Interviewer: The target is a zinc-ribbon domain-containing protein from a Bacteroidota bacterium: MFFIFGWNHTKITEYGAVQEEKCQNCHNTDIWQLKKISRYFTLFFIPVFPHDSENLYHCPICNYGLKLEHEEFEDYKAIAEVNTNCLDKKITEEERSNRLDEIHRKMQQRNESRNSKNRQDSKKWETLAAEKSDAELQTILAQKSEQYNPAFIIAAKTELDKRKS

The starting antibody Fv, numbered sequentially along its heavy (H:) and light (L:) chains, is: VH: EVQLVESGGGLVQPGGSLRLSCAASGFPIYYHRIHWVRQAPGKGLEWVASIDESHDDTSYADSVKGRFTISADTSKNTAYLQMNSLRAEDTAVYYCAREQNYLTERGLTYAIGYWGQGTLVTVSS VL: DIQMTQSPSSLSASVGDRVTITCRASQSIGYNVAWYQQKPGSAPSLLIYSTDSLRSGVPSRFSGSRSGTDFTLTISSLQPEDFATYYCQQLYSGSIATFGQGTKVEIK

Predicted complex (target, then binder):
């Protein structure tokens, strides 16, 4: 029995319009679009499973685009869904505005939580560095730097510099 | 609900400085263009400046370039208008306003959908 | 810069009258015009965006139209609450806005 298989069957899912951007490539300003490009392994020309996908946020004019990470892609997908519903007249412009404000509020809350955690993590390393003597910090930086978290090494350098002033 | 509250108006002498604040609630200002629009007593609306933080974009009317600076602090959800070298003709009610986009079959279009109640700036000896 | 020349500067009208206000752009701006109503002591409020699209909650007696660079706001049957000042505004470039000089609609 002869098996026929393929690796590069491509499916494009278009999610619609997100927001206006000025394109770095063509310098035009237009409403950027969201799509997912999925590549499938095929058996007898039938797509079996996706083995690769890209979440693309792109200029509608020249197709220059940005690959999005999962979290940002889900946010833009929600925006595109709201916009599509408004264009299809399933919701009003007022409802579109309210839903977009909600999505943006959640995005900002997530960003604020991330920034707060980063400051808390940074303070943790600063505290640990401040507990060490000059000699300990100098030994770590000169001879053992690869044994420590890079964020701690930055905090250790900063602490020694602070102590010199 | 979307709300904009201006503050910082008052009486100031010519050549002086004043900073206006626009506290926004119900939406994050990072994602919306914020405008300052002023209205001298008995006169029409005059656009002053705008800021779009998400695109790092600011613009100014010619009448205020070099004297006024618009800025925003997204952590406080507040926009600011720093007014320097004030003149008598800067006397006005200053409105903070949020731009609204509308997605139509003609494409994306804009209008100022939300306005604060304004704060009075008087520049007088 | 784009200039918006609005006319008339004032008009007197009676309840029930048809009122027409015109705004001319100094260059082509497509359909990128908004209209605002302002009552004394209050901030402006948006009536119409994209030349002829009514904002939610705006009465159907308000309408907008375009002929080339000439834009028109029409009130088909003036009501007591419509005595106010009206402004056109261009938003062709998303970063810069320009208002017309305003039209005060007064009771005859």

Designer: Every structure and binding outcome here is computed rather than measured.

Interviewer: What happens with H:Q100→R, H:Y102→R, H:Y110→G and H:Y114→H together?

Designer: In CDR-H3, H:Q100 hydrogen-bonds to target S97, H:Y102 rests against E93, H:Y110 hydrogen-bonds to E20, and H:Y114 grazes S97. The variant ranks worse than its parent, the best design so far. It has no reliable pose, and no single mutation can be blamed.

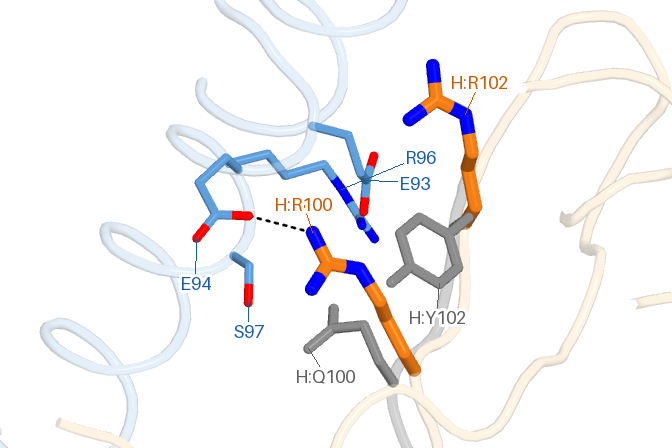
H:Q100→R and H:Y102→R near target E93, E94, R96 and S97, with old side chains gray, new ones orange and target residues blue. Each close-up shows one of several predicted models, with close polar atoms joined by dashes; a bond that most other predictions lack is treated as absent in the text.

Interviewer: And H:L108→Q?

Designer: This CDR-H3 leucine lies against target E20 and I31. The swap is predicted to be tolerated, with no gain, so the parent stays. Glutamine keeps only I31, and H:P28 loses target Q108. A purely hydrophobic side chain seems unnecessary here.

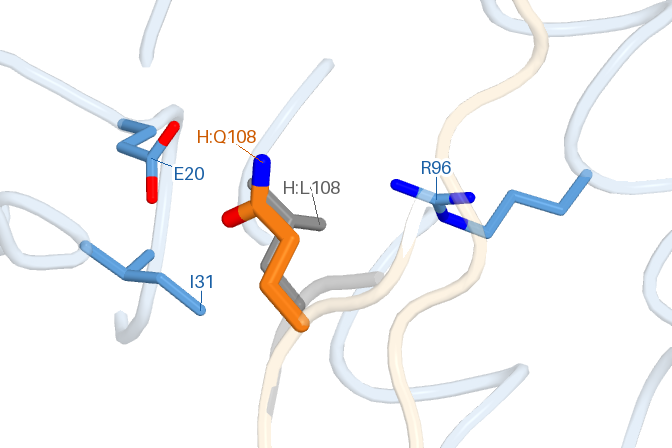
H:L108→Q with target E20, I31 and R96.

Interviewer: What about H:Y31→R?

Designer: The CDR-H1 tyrosine sits against target H104 and M107. Arginine is predicted to bind far more weakly. Its pose is uncertain, but a flexible, charged chain probably replaces a flat ring poorly on this helix.

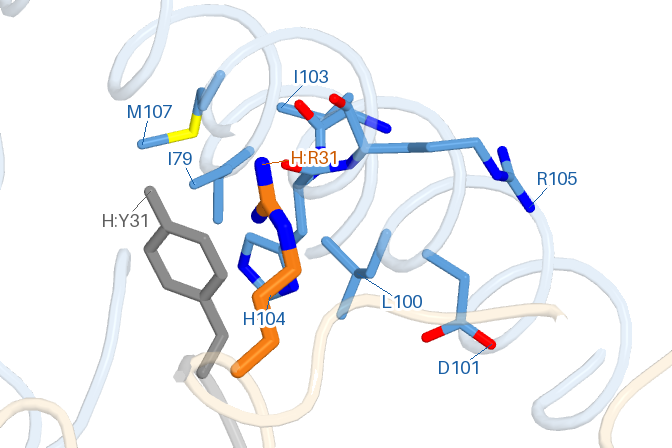
H:Y31→R overlaid on the parent's pose, near target H104 and M107.

Interviewer: Suppose we combine H:F27→Y, H:P28→K, H:Y102→R and L:S56→G.

Designer: H:F27 brushes target D101, H:P28 nestles against H104, R105 and Q108, H:Y102 meets E93, and L:S56 hydrogen-bonds to E94. The set is computed to be highly unfavorable, and no trustworthy pose emerges. Lysine near R105 could be repelled, though nothing isolates that effect.

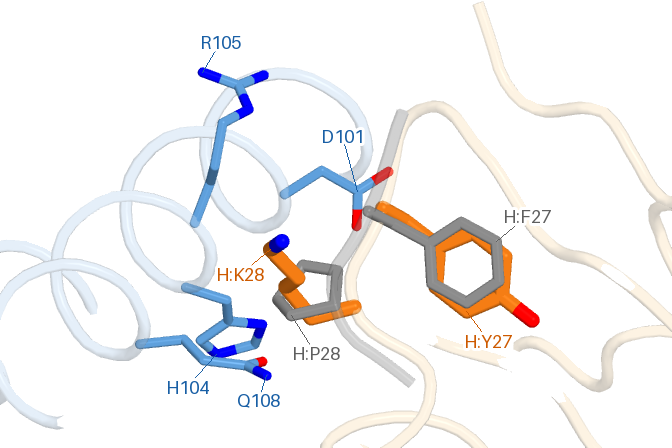
H:P28→K and H:F27→Y with target D101, H104, R105 and Q108.

Interviewer: How about H:G26→Q, H:Y31→G, H:L103→Y and L:Y49→F?

Designer: The H:G26 backbone hydrogen-bonds to target R105, and H:Y31 covers H104 and M107. H:L103 contacts N83 and L87 while its backbone bonds to E93, which framework residue L:Y49 skims. This variant ranks far worse, with no dependable pose. Losing the H:Y31 ring may contribute, as may crowding at H:L103.

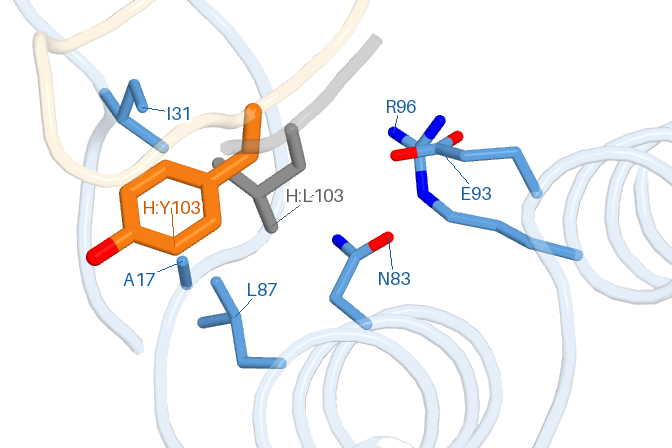
H:L103→Y overlaid on the parent's pose, near target N83, L87 and E93.

Interviewer: What does H:Y31→Q do alone?

Designer: It again removes the ring from target H104 and M107, and is predicted to be damaging, though less so than arginine. The pose is unresolved. Since a neutral replacement also suffers, the aromatic surface itself probably matters.

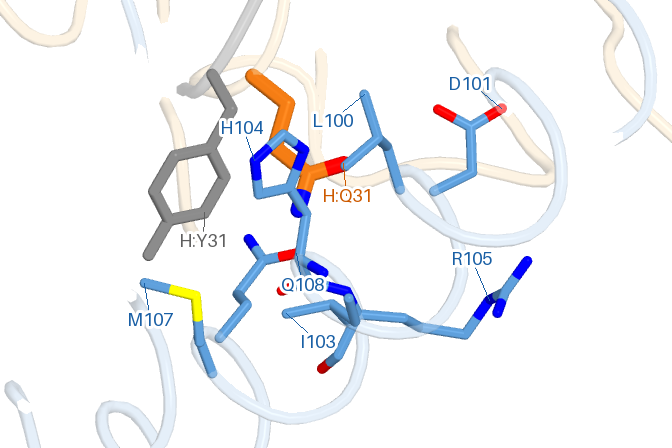
H:Y31→Q overlaid on the parent's pose, near target H104, M107 and Q108.

Interviewer: And H:N101→L?

Designer: This CDR-H3 asparagine hydrogen-bonds to target R96 through both backbone and side chain. With leucine, the design ranks far worse and cannot be placed reliably. Leucine is similar in size but has no polar group, which likely leaves the arginine short of a partner.

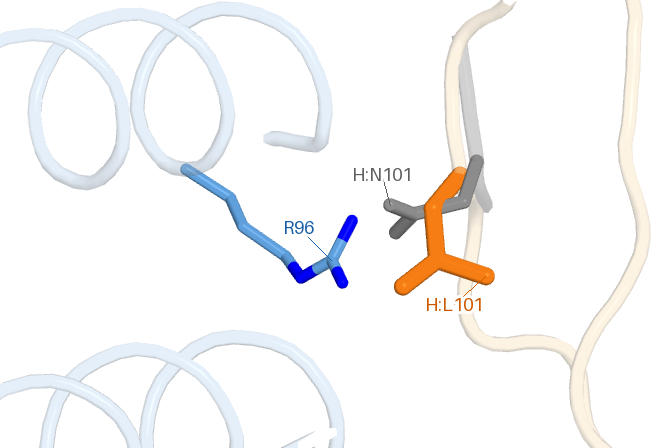
H:N101→L overlaid on the parent's pose, beside target R96.

Interviewer: What comes of H:S54→R?

Designer: The serine, in CDR-H2, has no lasting contact with the target. The variant is predicted to bind more tightly and becomes the parent. Arginine lies along target Q19, hydrogen-bonds to the E20 backbone and forms a salt bridge with E21. Its length and positive charge appear to suit this acidic strand.

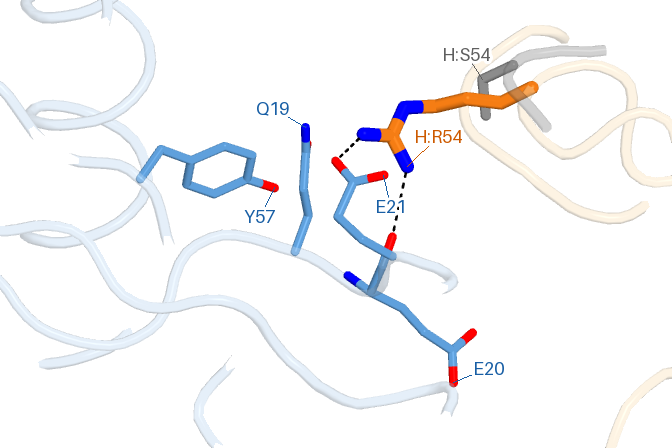
H:S54→R with target Q19, E20 and E21.

Interviewer: And L:D52→S, in the light chain?

Designer: That CDR-L2 aspartate doesn't consistently touch the target. The ranking is essentially unchanged, so the mutation is left behind. Serine makes no steady contact either, which probably explains the indifference.

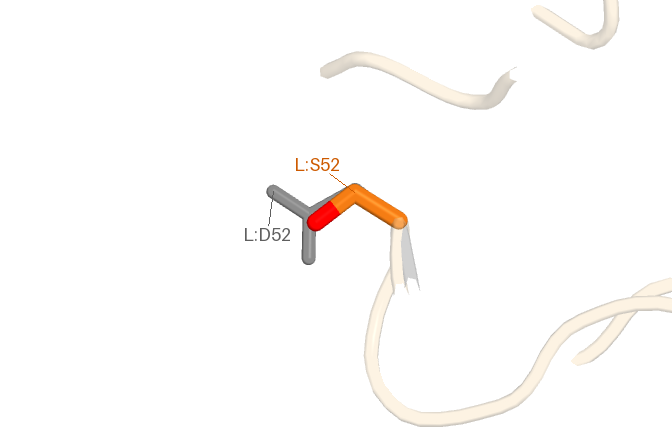
L:D52→S with the parent overlaid on the variant's pose and no target residue near enough to draw.

Interviewer: How does H:H55→L fare?

Designer: In the current parent, this CDR-H2 histidine hydrogen-bonds to the backbone of target E20. Leucine is computed to be favorable and is carried forward. It gives up that bond and settles against E20 and E21. Glutamates have nonpolar stems, and covering them may be worth more than an exposed hydrogen bond.

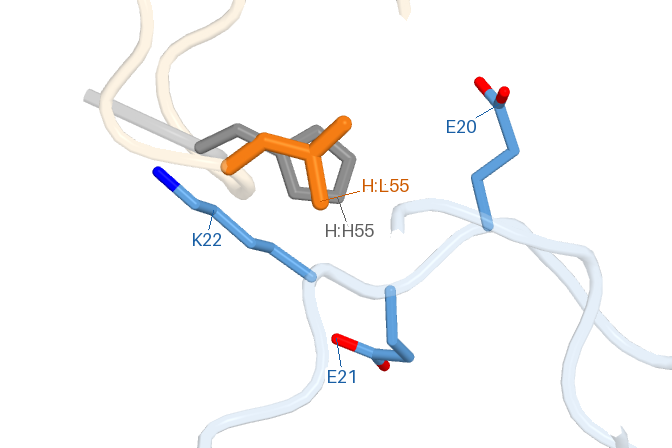
H:H55→L with target E20, E21 and K22.

Interviewer: What about L:S56→L?

Designer: In this parent, the CDR-L2 serine only grazes target E94. Leucine is predicted to be severely damaging. The pose moves, leucine ends up against target C26, and H:P28 loses R105 and Q108. A bulky hydrophobic group may not fit beside E94 in the original orientation.

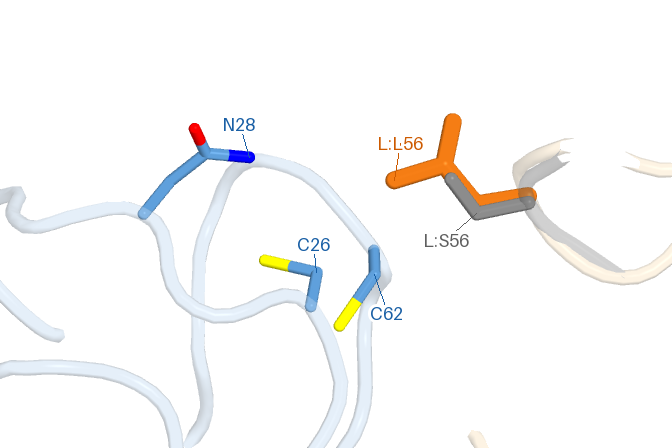
L:S56→L with the parent overlaid on the variant's pose, near target C26, N28 and C62.

Interviewer: Take H:E105→Y, H:L108→Y, L:T51→A and L:Y92→K together.

Designer: H:E105 skims target L87, H:L108 contacts E20 and I31, and neither light-chain residue has a steady partner. The combination ranks better, so all four join the parent. H:Y105 still only skims L87, H:Y108 leans on I31, and the light-chain pair stays out of steady contact. These contacts don't explain the gain, and no mutation can be singled out.

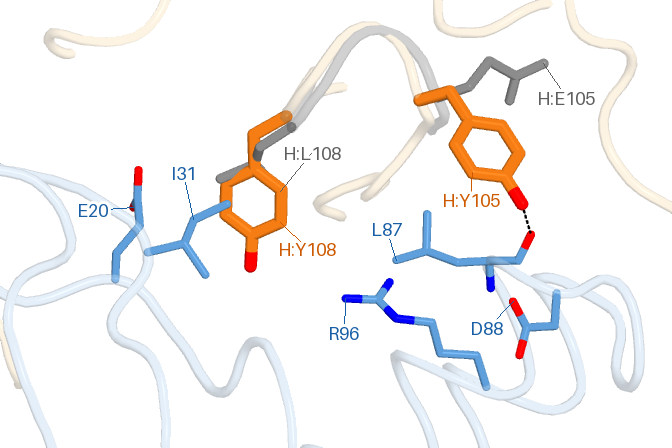
H:L108→Y and H:E105→Y with target E20, I31 and L87.

Interviewer: What of H:P28→D, H:L55→I, H:T104→P and L:S93→G?

Designer: H:P28 fits against target H104, R105 and Q108, and H:L55 against E20 and E21. H:T104 lightly touches L87, as L:S93 does E20. Predicted binding is far weaker, with no reliable pose. Two packing residues change while proline constrains CDR-H3, so several causes are plausible.

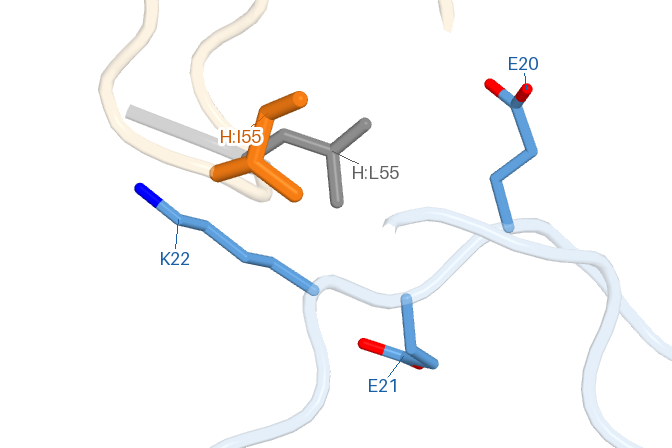
H:L55→I overlaid on the parent's pose, near target E20, E21 and K22.

Interviewer: And H:N101→V?

Designer: The asparagine still holds target R96 by hydrogen bonds. Valine is computed to be strongly unfavorable, leaving the pose uncertain. Like leucine, it offers no side-chain hydrogen bond, suggesting that this position needs the polar amide.

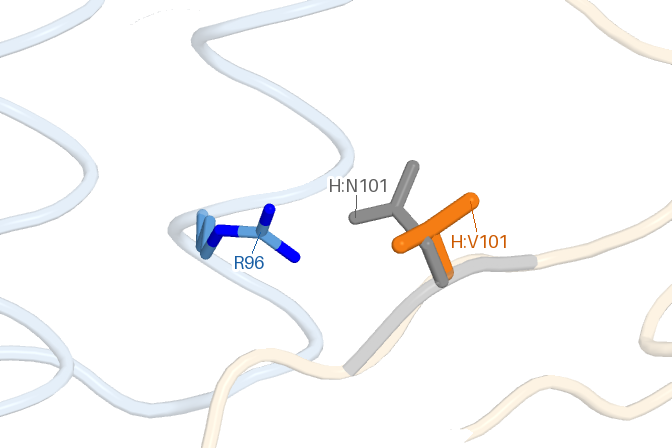
H:N101→V overlaid on the parent's pose, beside target R96.

Interviewer: What does H:T104→S change?

Designer: This CDR-H3 threonine just brushes target L87. The variant ranks about level with the parent, which is retained. Serine touches L87 just as lightly, so the missing methyl group seems to matter little.

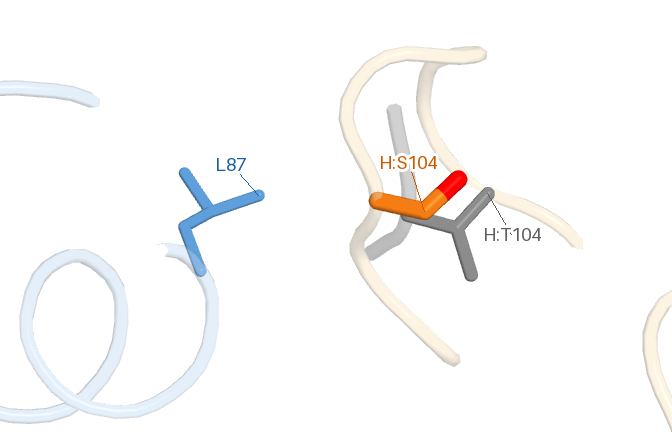
H:T104→S beside target L87.

Interviewer: Which design is best overall?

Designer: The one carrying H:S54→R, H:H55→L, H:E105→Y, H:L108→Y, L:T51→A and L:Y92→K. It ranks far better than the start and has a confidently predicted interface: VH: EVQLVESGGGLVQPGGSLRLSCAASGFPIYYHRIHWVRQAPGKGLEWVASIDERLDDTSYADSVKGRFTISADTSKNTAYLQMNSLRAEDTAVYYCAREQNYLTYRGYTYAIGYWGQGTLVTVSS VL: DIQMTQSPSSLSASVGDRVTITCRASQSIGYNVAWYQQKPGSAPSLLIYSADSLRSGVPSRFSGSRSGTDFTLTISSLQPEDFATYYCQQLKSGSIATFGQGTKVEIK

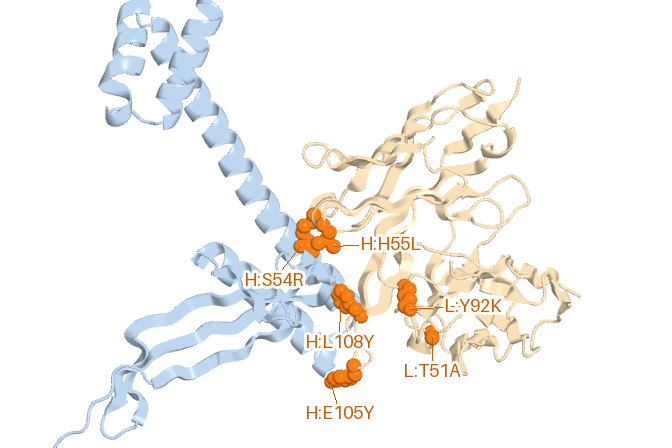
The final complex, with the target pale blue, the binder pale orange and mutated side chains as orange spheres.

Interviewer: So what does this target want from a binder?

Designer: On the target's helices, the predictions favor an aromatic ring at H:Y31 against H104 and M107, and a polar amide at H:N101 for R96. On its acidic strand, they favor a long positive side chain at H:R54 reaching E21, with nonpolar packing from H:L55 alongside.

The best model also keeps H:P28 against H104, R105 and Q108, H:Y102 on E93, and H:L103 on N83 and L87. H:H32 and H:R98 engage D101, H:Q100 bonds to S97, and H:Y110 to E20. None of these is tested singly.

L:S56, which hydrogen-bonds to E94 in that model, seems best kept small and polar, while H:T104, H:Y108 and L:D52 occupy more forgiving positions. The predictions argue against removing the H:Y31 ring, making H:N101 hydrophobic, or changing several established contacts at once.